Researcher: The target is a MarR family winged helix-turn-helix transcriptional regulator from an uncultured Oscillibacter species: MQDNPQAIGRITRCFAQFAVLHRTYLEFCRKALSDDGLSRTEIGLLLALTENCNAANDLCRALPLSKGMVSQALAALQKKELLVIDRSPEDRRVHPISLTPRGEAVVQRLERAASAFLARMMQGVEESEMARAEDTMKKIQQNMEQIKGTL

The starting nanobody, numbered sequentially rather than by an antibody scheme, is: QVQLQESGGGLVQAGDSLRLSCAASGRTSSINTMGWFRQAPGKEREFVAASGFDEYYADSVKGRFTISRNNAKNTVYLQMNSLKPEDTAVYYCVASSRLFAVLLRRPENVDYWGQGTQVTVSS

Predicted complex (target, then binder):
Amino acid sequence: MQDNPQAIGRITRCFAQFAVLHRTYLEFCRKALSDDGLSRTEIGLLLALTENCNAANDLCRALPLSKGMVSQALAALQKKELLVIDRSPEDRRVHPISLTPRGEAVVQRLERAASAFLARMMQGVEESEMARAEDTMKKIQQNMEQIKGTL
Amino acid sequence: QVQLQESGGGLVQAGDSLRLSCAASGRTSSINTMGWFRQAPGKEREFVAASGFDEYYADSVKGRFTISRNNAKNTVYLQMNSLKPEDTAVYYCVASSRLFAVLLRRPENVDYWGQGTQVTVSS
Repeated sequence: MQDNPQAIGRITRCFAQFAVLHRTYLEFCRKALSDDGLSRTEIGLLLALTENCNAANDLCRALPLSKGMVSQALAALQKKELLVIDRSPEDRRVHPISLTPRGEAVVQRLERAASAFLARMMQGVEESEMARAEDTMKKIQQNMEQIKGTL
Repeated sequence: QVQLQESGGGLVQAGDSLRLSCAASGRTSSINTMGWFRQAPGKEREFVAASGFDEYYADSVKGRFTISRNNAKNTVYLQMNSLKPEDTAVYYCVASSRLFAVLLRRPENVDYWGQGTQVTVSS
């Protein structure tokens, strides 16, 4: 156990690096799907939907986007018939979002783009290094959830 | 070239828990996503859950079922809690080269199917 200033500085630099990586990943996917005419925000939203983030509030928590930006992207994707919002009256606080068959076809193309980018990006990174990084990120995410509970 | 072997099915009472296992053998390096479908009597096969880049659940089981993996053993597990008579079905292990678990919602994206294990939930 340690109060380690070098560790604090290291994680701060990692946050900046992850932000750049995430933005680059979304832009790569957007360019790979240029014929679909999707914005970077819409790409990010579709990727979040592959992870059981299926209501607007969940998307706001999972993405660095305002509620207005999420709402705008949802409306655009629904107009393109890539998703539907369940308007069931049984729970008006939550309107579940699901992919249509057209949306699943787009996600399939996203899968190819994601795979290609990640394969190139992960060159020279050993599996054991990724496993340790994953364990570390899980611990940090758990601490983040505690902090969010106090904000 | 991939064989899937399910285990852990059986007869339980409503409200009980059950854990299914599925081990993959053969050319397992081509497998990226594993998961479960089920088929109730007189109904079509339906997606239950899958684990790939992330986990994805059918709405009917979300919150009650948990999917997990032991990648070293090429094994997927389905922890089924708060079982209902409606969960009665043959449960099929599935595997795919797809990376996104949501894509396994369509049977056409499944590369390999297990033989199935019966789960019966009595009221």

Modeller: All structures and binding effects here are computational predictions, not experimental measurements.

Researcher: Evaluate R106W in CDR3. The starting design has no reliable pose, so Arg106 has no identifiable partners.

Modeller: It is predicted to underperform the start, which remains our baseline. The mutant has no reliable pose either, so contacts cannot explain why.

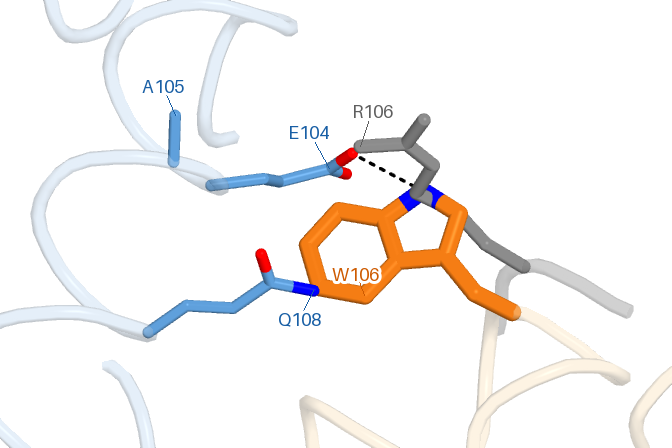
R106W near target Glu104, Ala105 and Gln108, with the old side chain gray, the new one orange and target residues blue. Throughout, dashed lines are the polar contacts of just the one model drawn; only those that persist from model to model count as bonds in the text.

Researcher: Asp54, in CDR2, likewise has no assignable contacts. Is the D54N mutant a stronger binder?

Modeller: Yes, far stronger by prediction, and it becomes the baseline. The nanobody now takes a definite position, with its Asn54 lying against target Glu51 and hydrogen bonding to it. Replacing an acid with a neutral amide probably relieves repulsion from that glutamate while supplying a hydrogen bond donor.

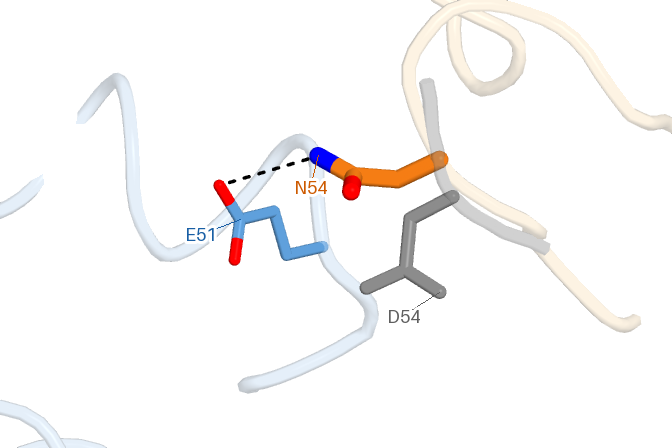
D54N beside target Glu51.

Researcher: Arg98 in CDR3 rests against target Gln108 and forms a salt bridge with Glu111. Does R98Q retain less affinity than the baseline?

Modeller: Yes, it is predicted to retain far less. The mutant can no longer be placed with confidence. Glutamine is shorter and uncharged, which suggests that the salt bridge helps anchor the loop.

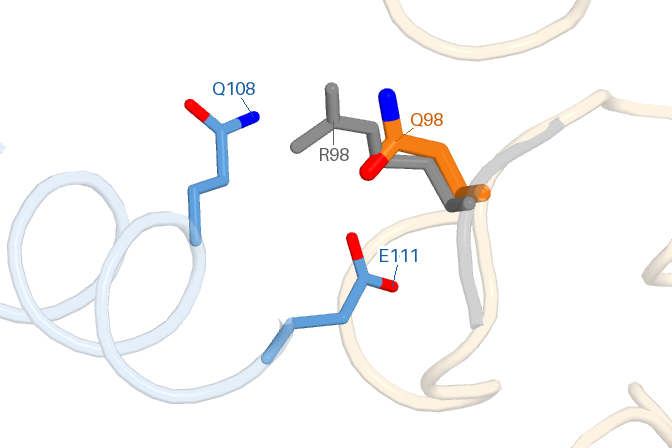
R98Q with target Gln108 and Glu111.

Researcher: Phe100 in CDR3 sits among target Leu47, Thr50, Val107, Leu110 and Glu111, with a backbone hydrogen bond to Glu111. Would you expect F100Y to help engagement?

Modeller: No, I expect it to hinder engagement. Tyr100 keeps the backbone bond but loses both target leucines. Binder Val102 gains target Leu99, while framework Lys62 loses target Asn52. The added hydroxyl probably suits this largely hydrophobic patch poorly.

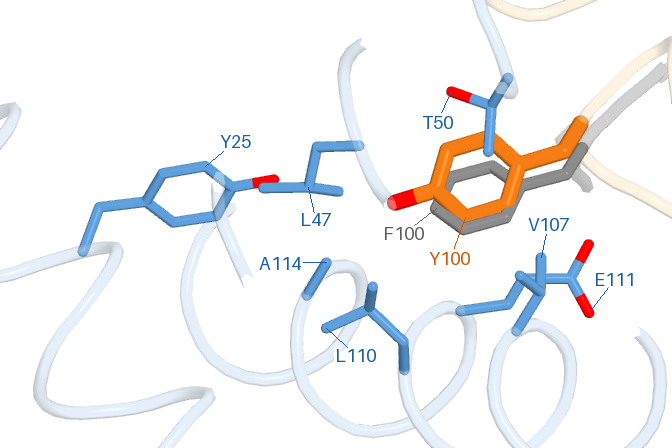
F100Y among target Leu47, Thr50, Val107, Leu110 and Glu111.

Researcher: Arg105 in CDR3 makes a salt bridge with target Glu104. Is R105K a help, a hindrance or neither?

Modeller: Neither, really: predicted binding is about the same, and arginine stays. Lys105 makes no lasting contact with the target, so this salt bridge appears dispensable.

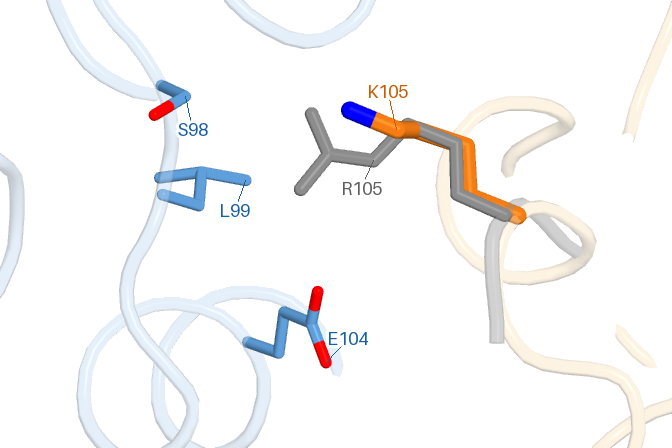
R105K near target Ser98, Leu99 and Glu104.

Researcher: Val102 in CDR3 touches target Thr50. How does V102R compare with the baseline?

Modeller: It is predicted to underperform. Arg102 keeps Thr50, reaches target Leu99 and forms a salt bridge with Glu104. However, despite some other gains, binder Phe100 loses its backbone bond, and binder Arg98 and Leu103 lose target Gln108 and Val107 respectively. Accommodating the long side chain probably disturbs its neighbours.

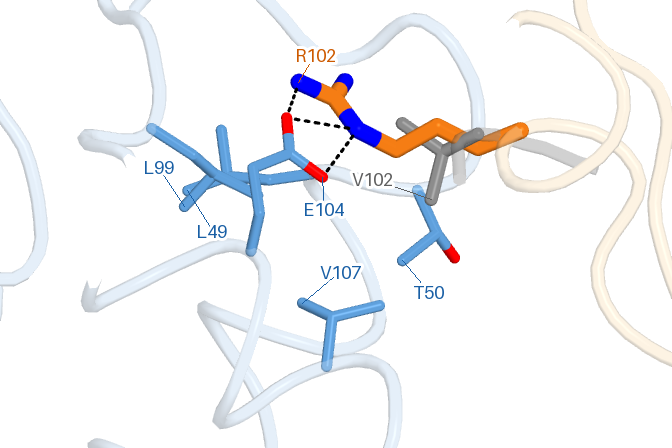
V102R with target Leu49, Thr50, Leu99, Glu104 and Val107.

Researcher: Return to binder Phe100, on the patch containing target Leu47 and Leu110. Is F100I a stronger binder?

Modeller: No, it is modelled as weaker. Ile100 keeps target Thr50, Val107 and Glu111 but, like tyrosine, loses both leucines. A new hydrogen bond from binder Asn109 to target Gln108 does not compensate. Hydrophobicity alone seems insufficient without the reach of the phenyl ring.

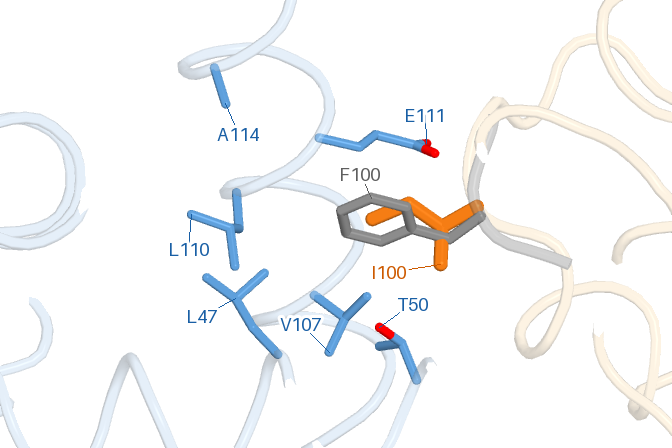
F100I among target Leu47, Thr50, Val107, Leu110 and Glu111.

Researcher: Binder Asn54 touches target Glu51 and hydrogen bonds to it. Does N54R retain less affinity?

Modeller: Yes, its computed affinity is lower. Arg54 touches Glu51 but forms no hydrogen bond or salt bridge, despite the opposite charge. Binder Glu55 gains a backbone bond to target Asn52, but binder Tyr57 and Lys62 lose their contacts there, and Phe53 leaves target Leu118. Arginine's bulk probably shifts CDR2.

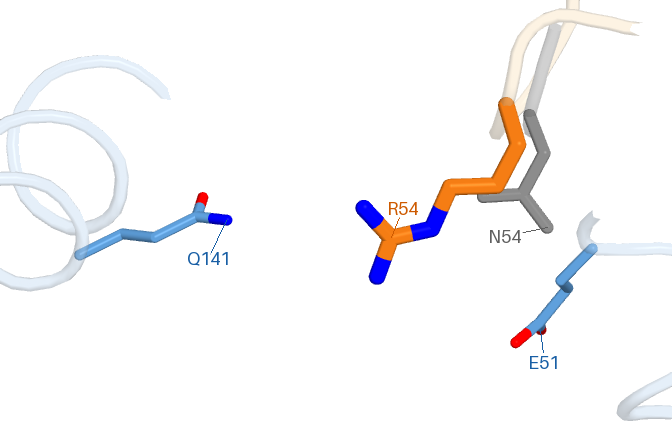
N54R near target Glu51 and Gln141, with the old binder laid onto the new pose.

Researcher: Would you expect N54Q, replacing that same partner of target Glu51, to help?

Modeller: No, predicted engagement seems unaffected, so asparagine stays. Gln54 lies against target Thr50 and Glu51 and hydrogen bonds to Thr50's backbone and side chain. Either neutral amide apparently fits better than the charged residues tried here.

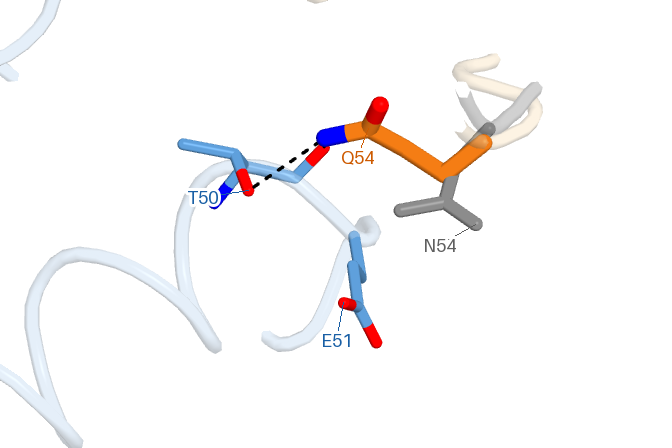
N54Q beside target Thr50 and Glu51.

Researcher: In the current baseline, binder Arg106 leans on target Glu104 and forms a salt bridge with it. What is your verdict on R106Y?

Modeller: A predicted hindrance. Tyr106 still touches Glu104, but its position's salt bridge disappears along with that of binder Arg105, and binder Glu108 comes close to the target acid. The likely cost is trading attraction for repulsion without gaining a new partner.

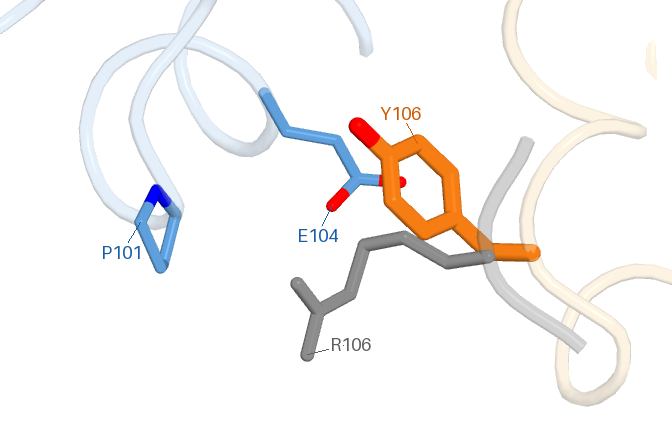
R106Y near target Pro101 and Glu104.

Researcher: Phe53 in CDR2 touches only target Leu118. Evaluate F53W against the baseline.

Modeller: It is predicted to outperform it, so the baseline becomes F53W/D54N. Trp53 covers target Ala114, Ser115 and Leu118, and its larger ring probably buries more of that helix. Binder Asp59 also gains a hydrogen bond to target Asn54, while binder Arg105 loses its salt bridge.

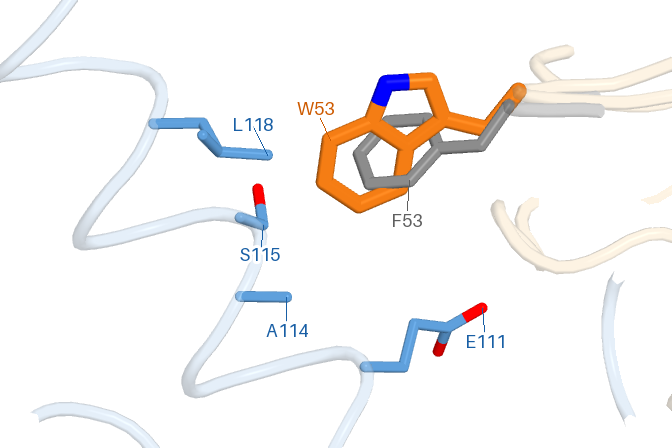
F53W with target Glu111, Ala114, Ser115 and Leu118.

Researcher: Binder Arg106 still has its packing and salt bridge with target Glu104. On this baseline, is R106W a stronger binder?

Modeller: Yes, it is modelled as stronger, making F53W/D54N/R106W the baseline. Trp106 gives up the salt bridge but spans target Glu104 and Leu99, and binder Asn109 gains a hydrogen bond to Glu104. That wider packing, which tyrosine lacks, probably offsets the lost charge. The same change hurts the starting design, so its benefit may require an already settled pose.

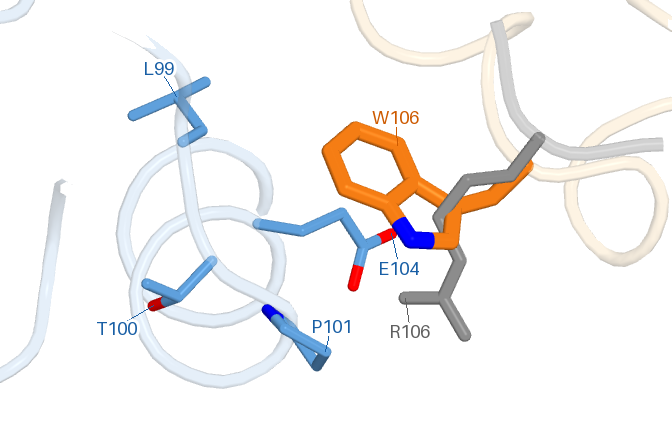
R106W with target Leu99, Thr100, Pro101 and Glu104.

Researcher: Binder Trp53 lies across target Ala114, Ser115 and Leu118. Does W53I retain less affinity?

Modeller: Yes, it is expected to retain less. Ile53 has no persistent target contact, although binder Arg98 gains a hydrogen bond to target Gln108. Isoleucine seems too short to reach a helix that phenylalanine touches and tryptophan covers.

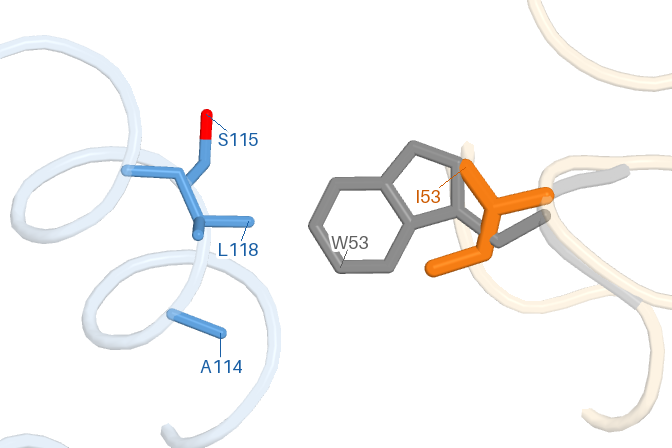
W53I with target Ala114, Ser115 and Leu118.

Researcher: Binder Val102 still contacts just target Thr50. Would you expect V102F to help?

Modeller: No, the prediction is that it hinders engagement. Phe102 adds target Leu49, Leu99 and Val107. Nearby contacts rearrange: binder Tyr56 replaces Asn54 in packing against target Glu51, and binder Leu103 trades target Glu104 for Glu111. As with arginine, a large residue here probably displaces its neighbours, so more contacts need not mean a better fit.

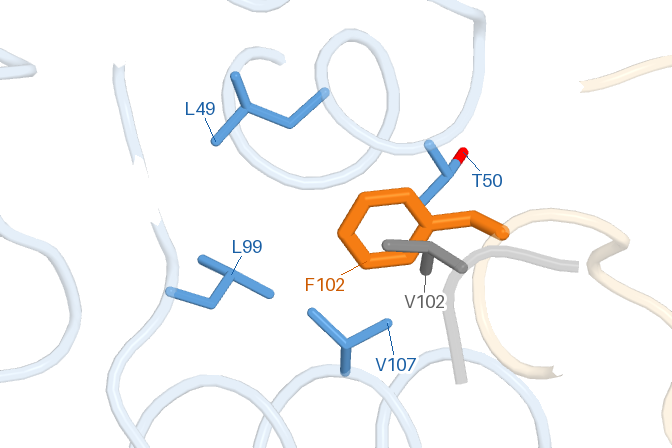
V102F among target Leu49, Thr50, Leu99 and Val107.

Researcher: Binder Trp106 rests on target Leu99 and Glu104. Is W106Y a help, a hindrance or neither?

Modeller: A large hindrance to predicted binding. Tyr106 keeps Glu104 but misses Leu99, and binder Leu103 also loses Glu104. This supports the idea that the position depends on tryptophan's broad double ring, beyond simply being aromatic.

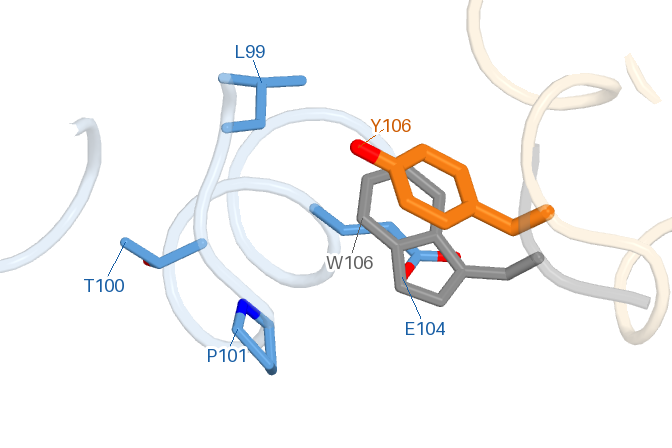
W106Y with target Leu99, Thr100, Pro101 and Glu104.

Researcher: Leu103 in CDR3 nestles against target Glu104, Val107 and Gln108. How does L103H compare with the baseline?

Modeller: It is predicted to fall far short, and no dependable pose remains. Leucine probably fits against the valine and the carbon portions of the two polar side chains, a surface poorly matched by histidine's flat, polar ring.

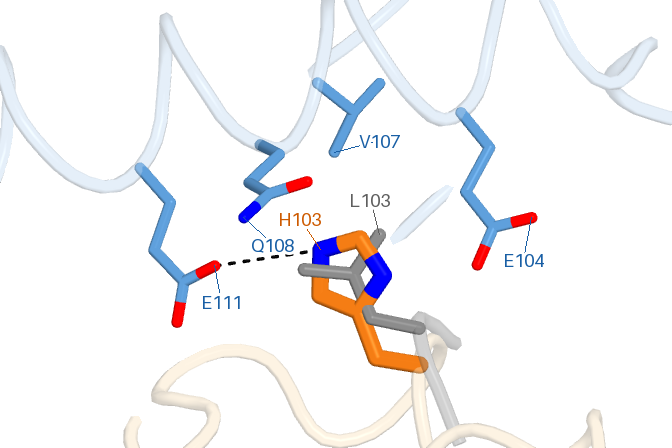
L103H near target Glu104, Val107, Gln108 and Glu111.

Researcher: Tyr57 in CDR2 makes a backbone hydrogen bond to target Asn52. Is Y57H a stronger binder?

Modeller: No, it is predicted to bind about as well, so tyrosine stays. His57 keeps the bond, presumably because a backbone contact depends little on the side chain. Binder Arg98 gains a hydrogen bond to target Gln108, and binder Val102 reaches target Leu99, without evident benefit.

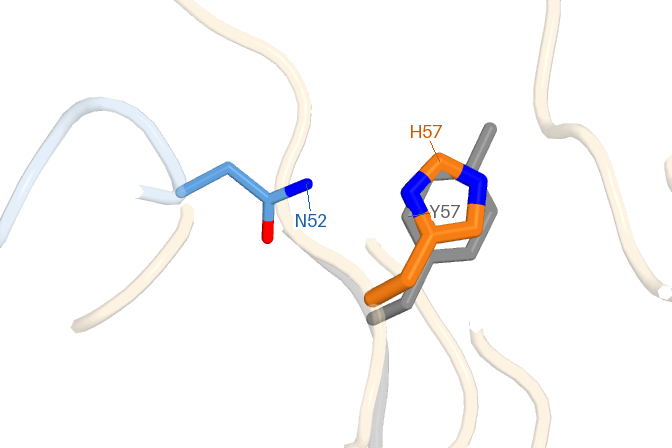
Y57H beside target Asn52.

Researcher: Which design is best overall?

Modeller: F53W/D54N/R106W, which has a confidently modelled interface and is predicted to bind far better than the start: QVQLQESGGGLVQAGDSLRLSCAASGRTSSINTMGWFRQAPGKEREFVAASGWNEYYADSVKGRFTISRNNAKNTVYLQMNSLKPEDTAVYYCVASSRLFAVLLRWPENVDYWGQGTQVTVSS

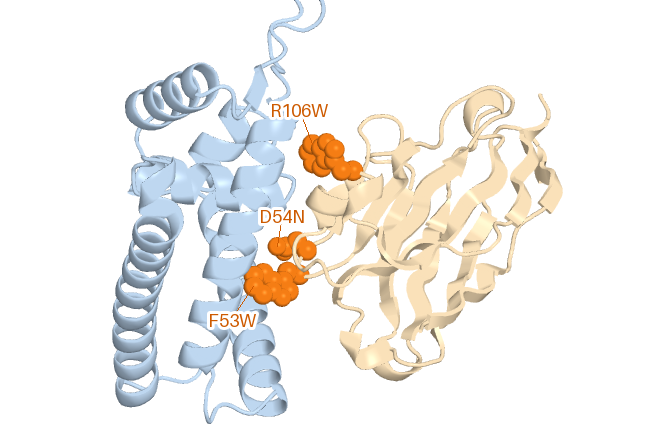
The final complex, with the target pale blue, the binder pale orange and the F53W/D54N/R106W side chains as orange spheres.

Researcher: What does this target want from a binder?

Modeller: The predictions favor close packing along the target's helical stretch from Glu104 to Leu118. In CDR3, that means arginine at 98 to pair with target Glu111, phenylalanine at 100 to reach target Leu47 and Leu110, leucine at 103 against target Val107 and, once the pose is established, tryptophan at 106 to reach target Leu99. In CDR2, they favor tryptophan at 53 and a neutral amide at 54, beside target Glu51. Binder position 57 tolerates histidine, and 105 tolerates lysine.

They disfavor aspartate or arginine at binder position 54, bulky replacements for Val102, smaller side chains at 53 or 106, added polarity at 100 or 103, and losing the charge at 98. Although the site carries several glutamates, positive charge seems useful only where the side chain fits without disturbing its neighbours.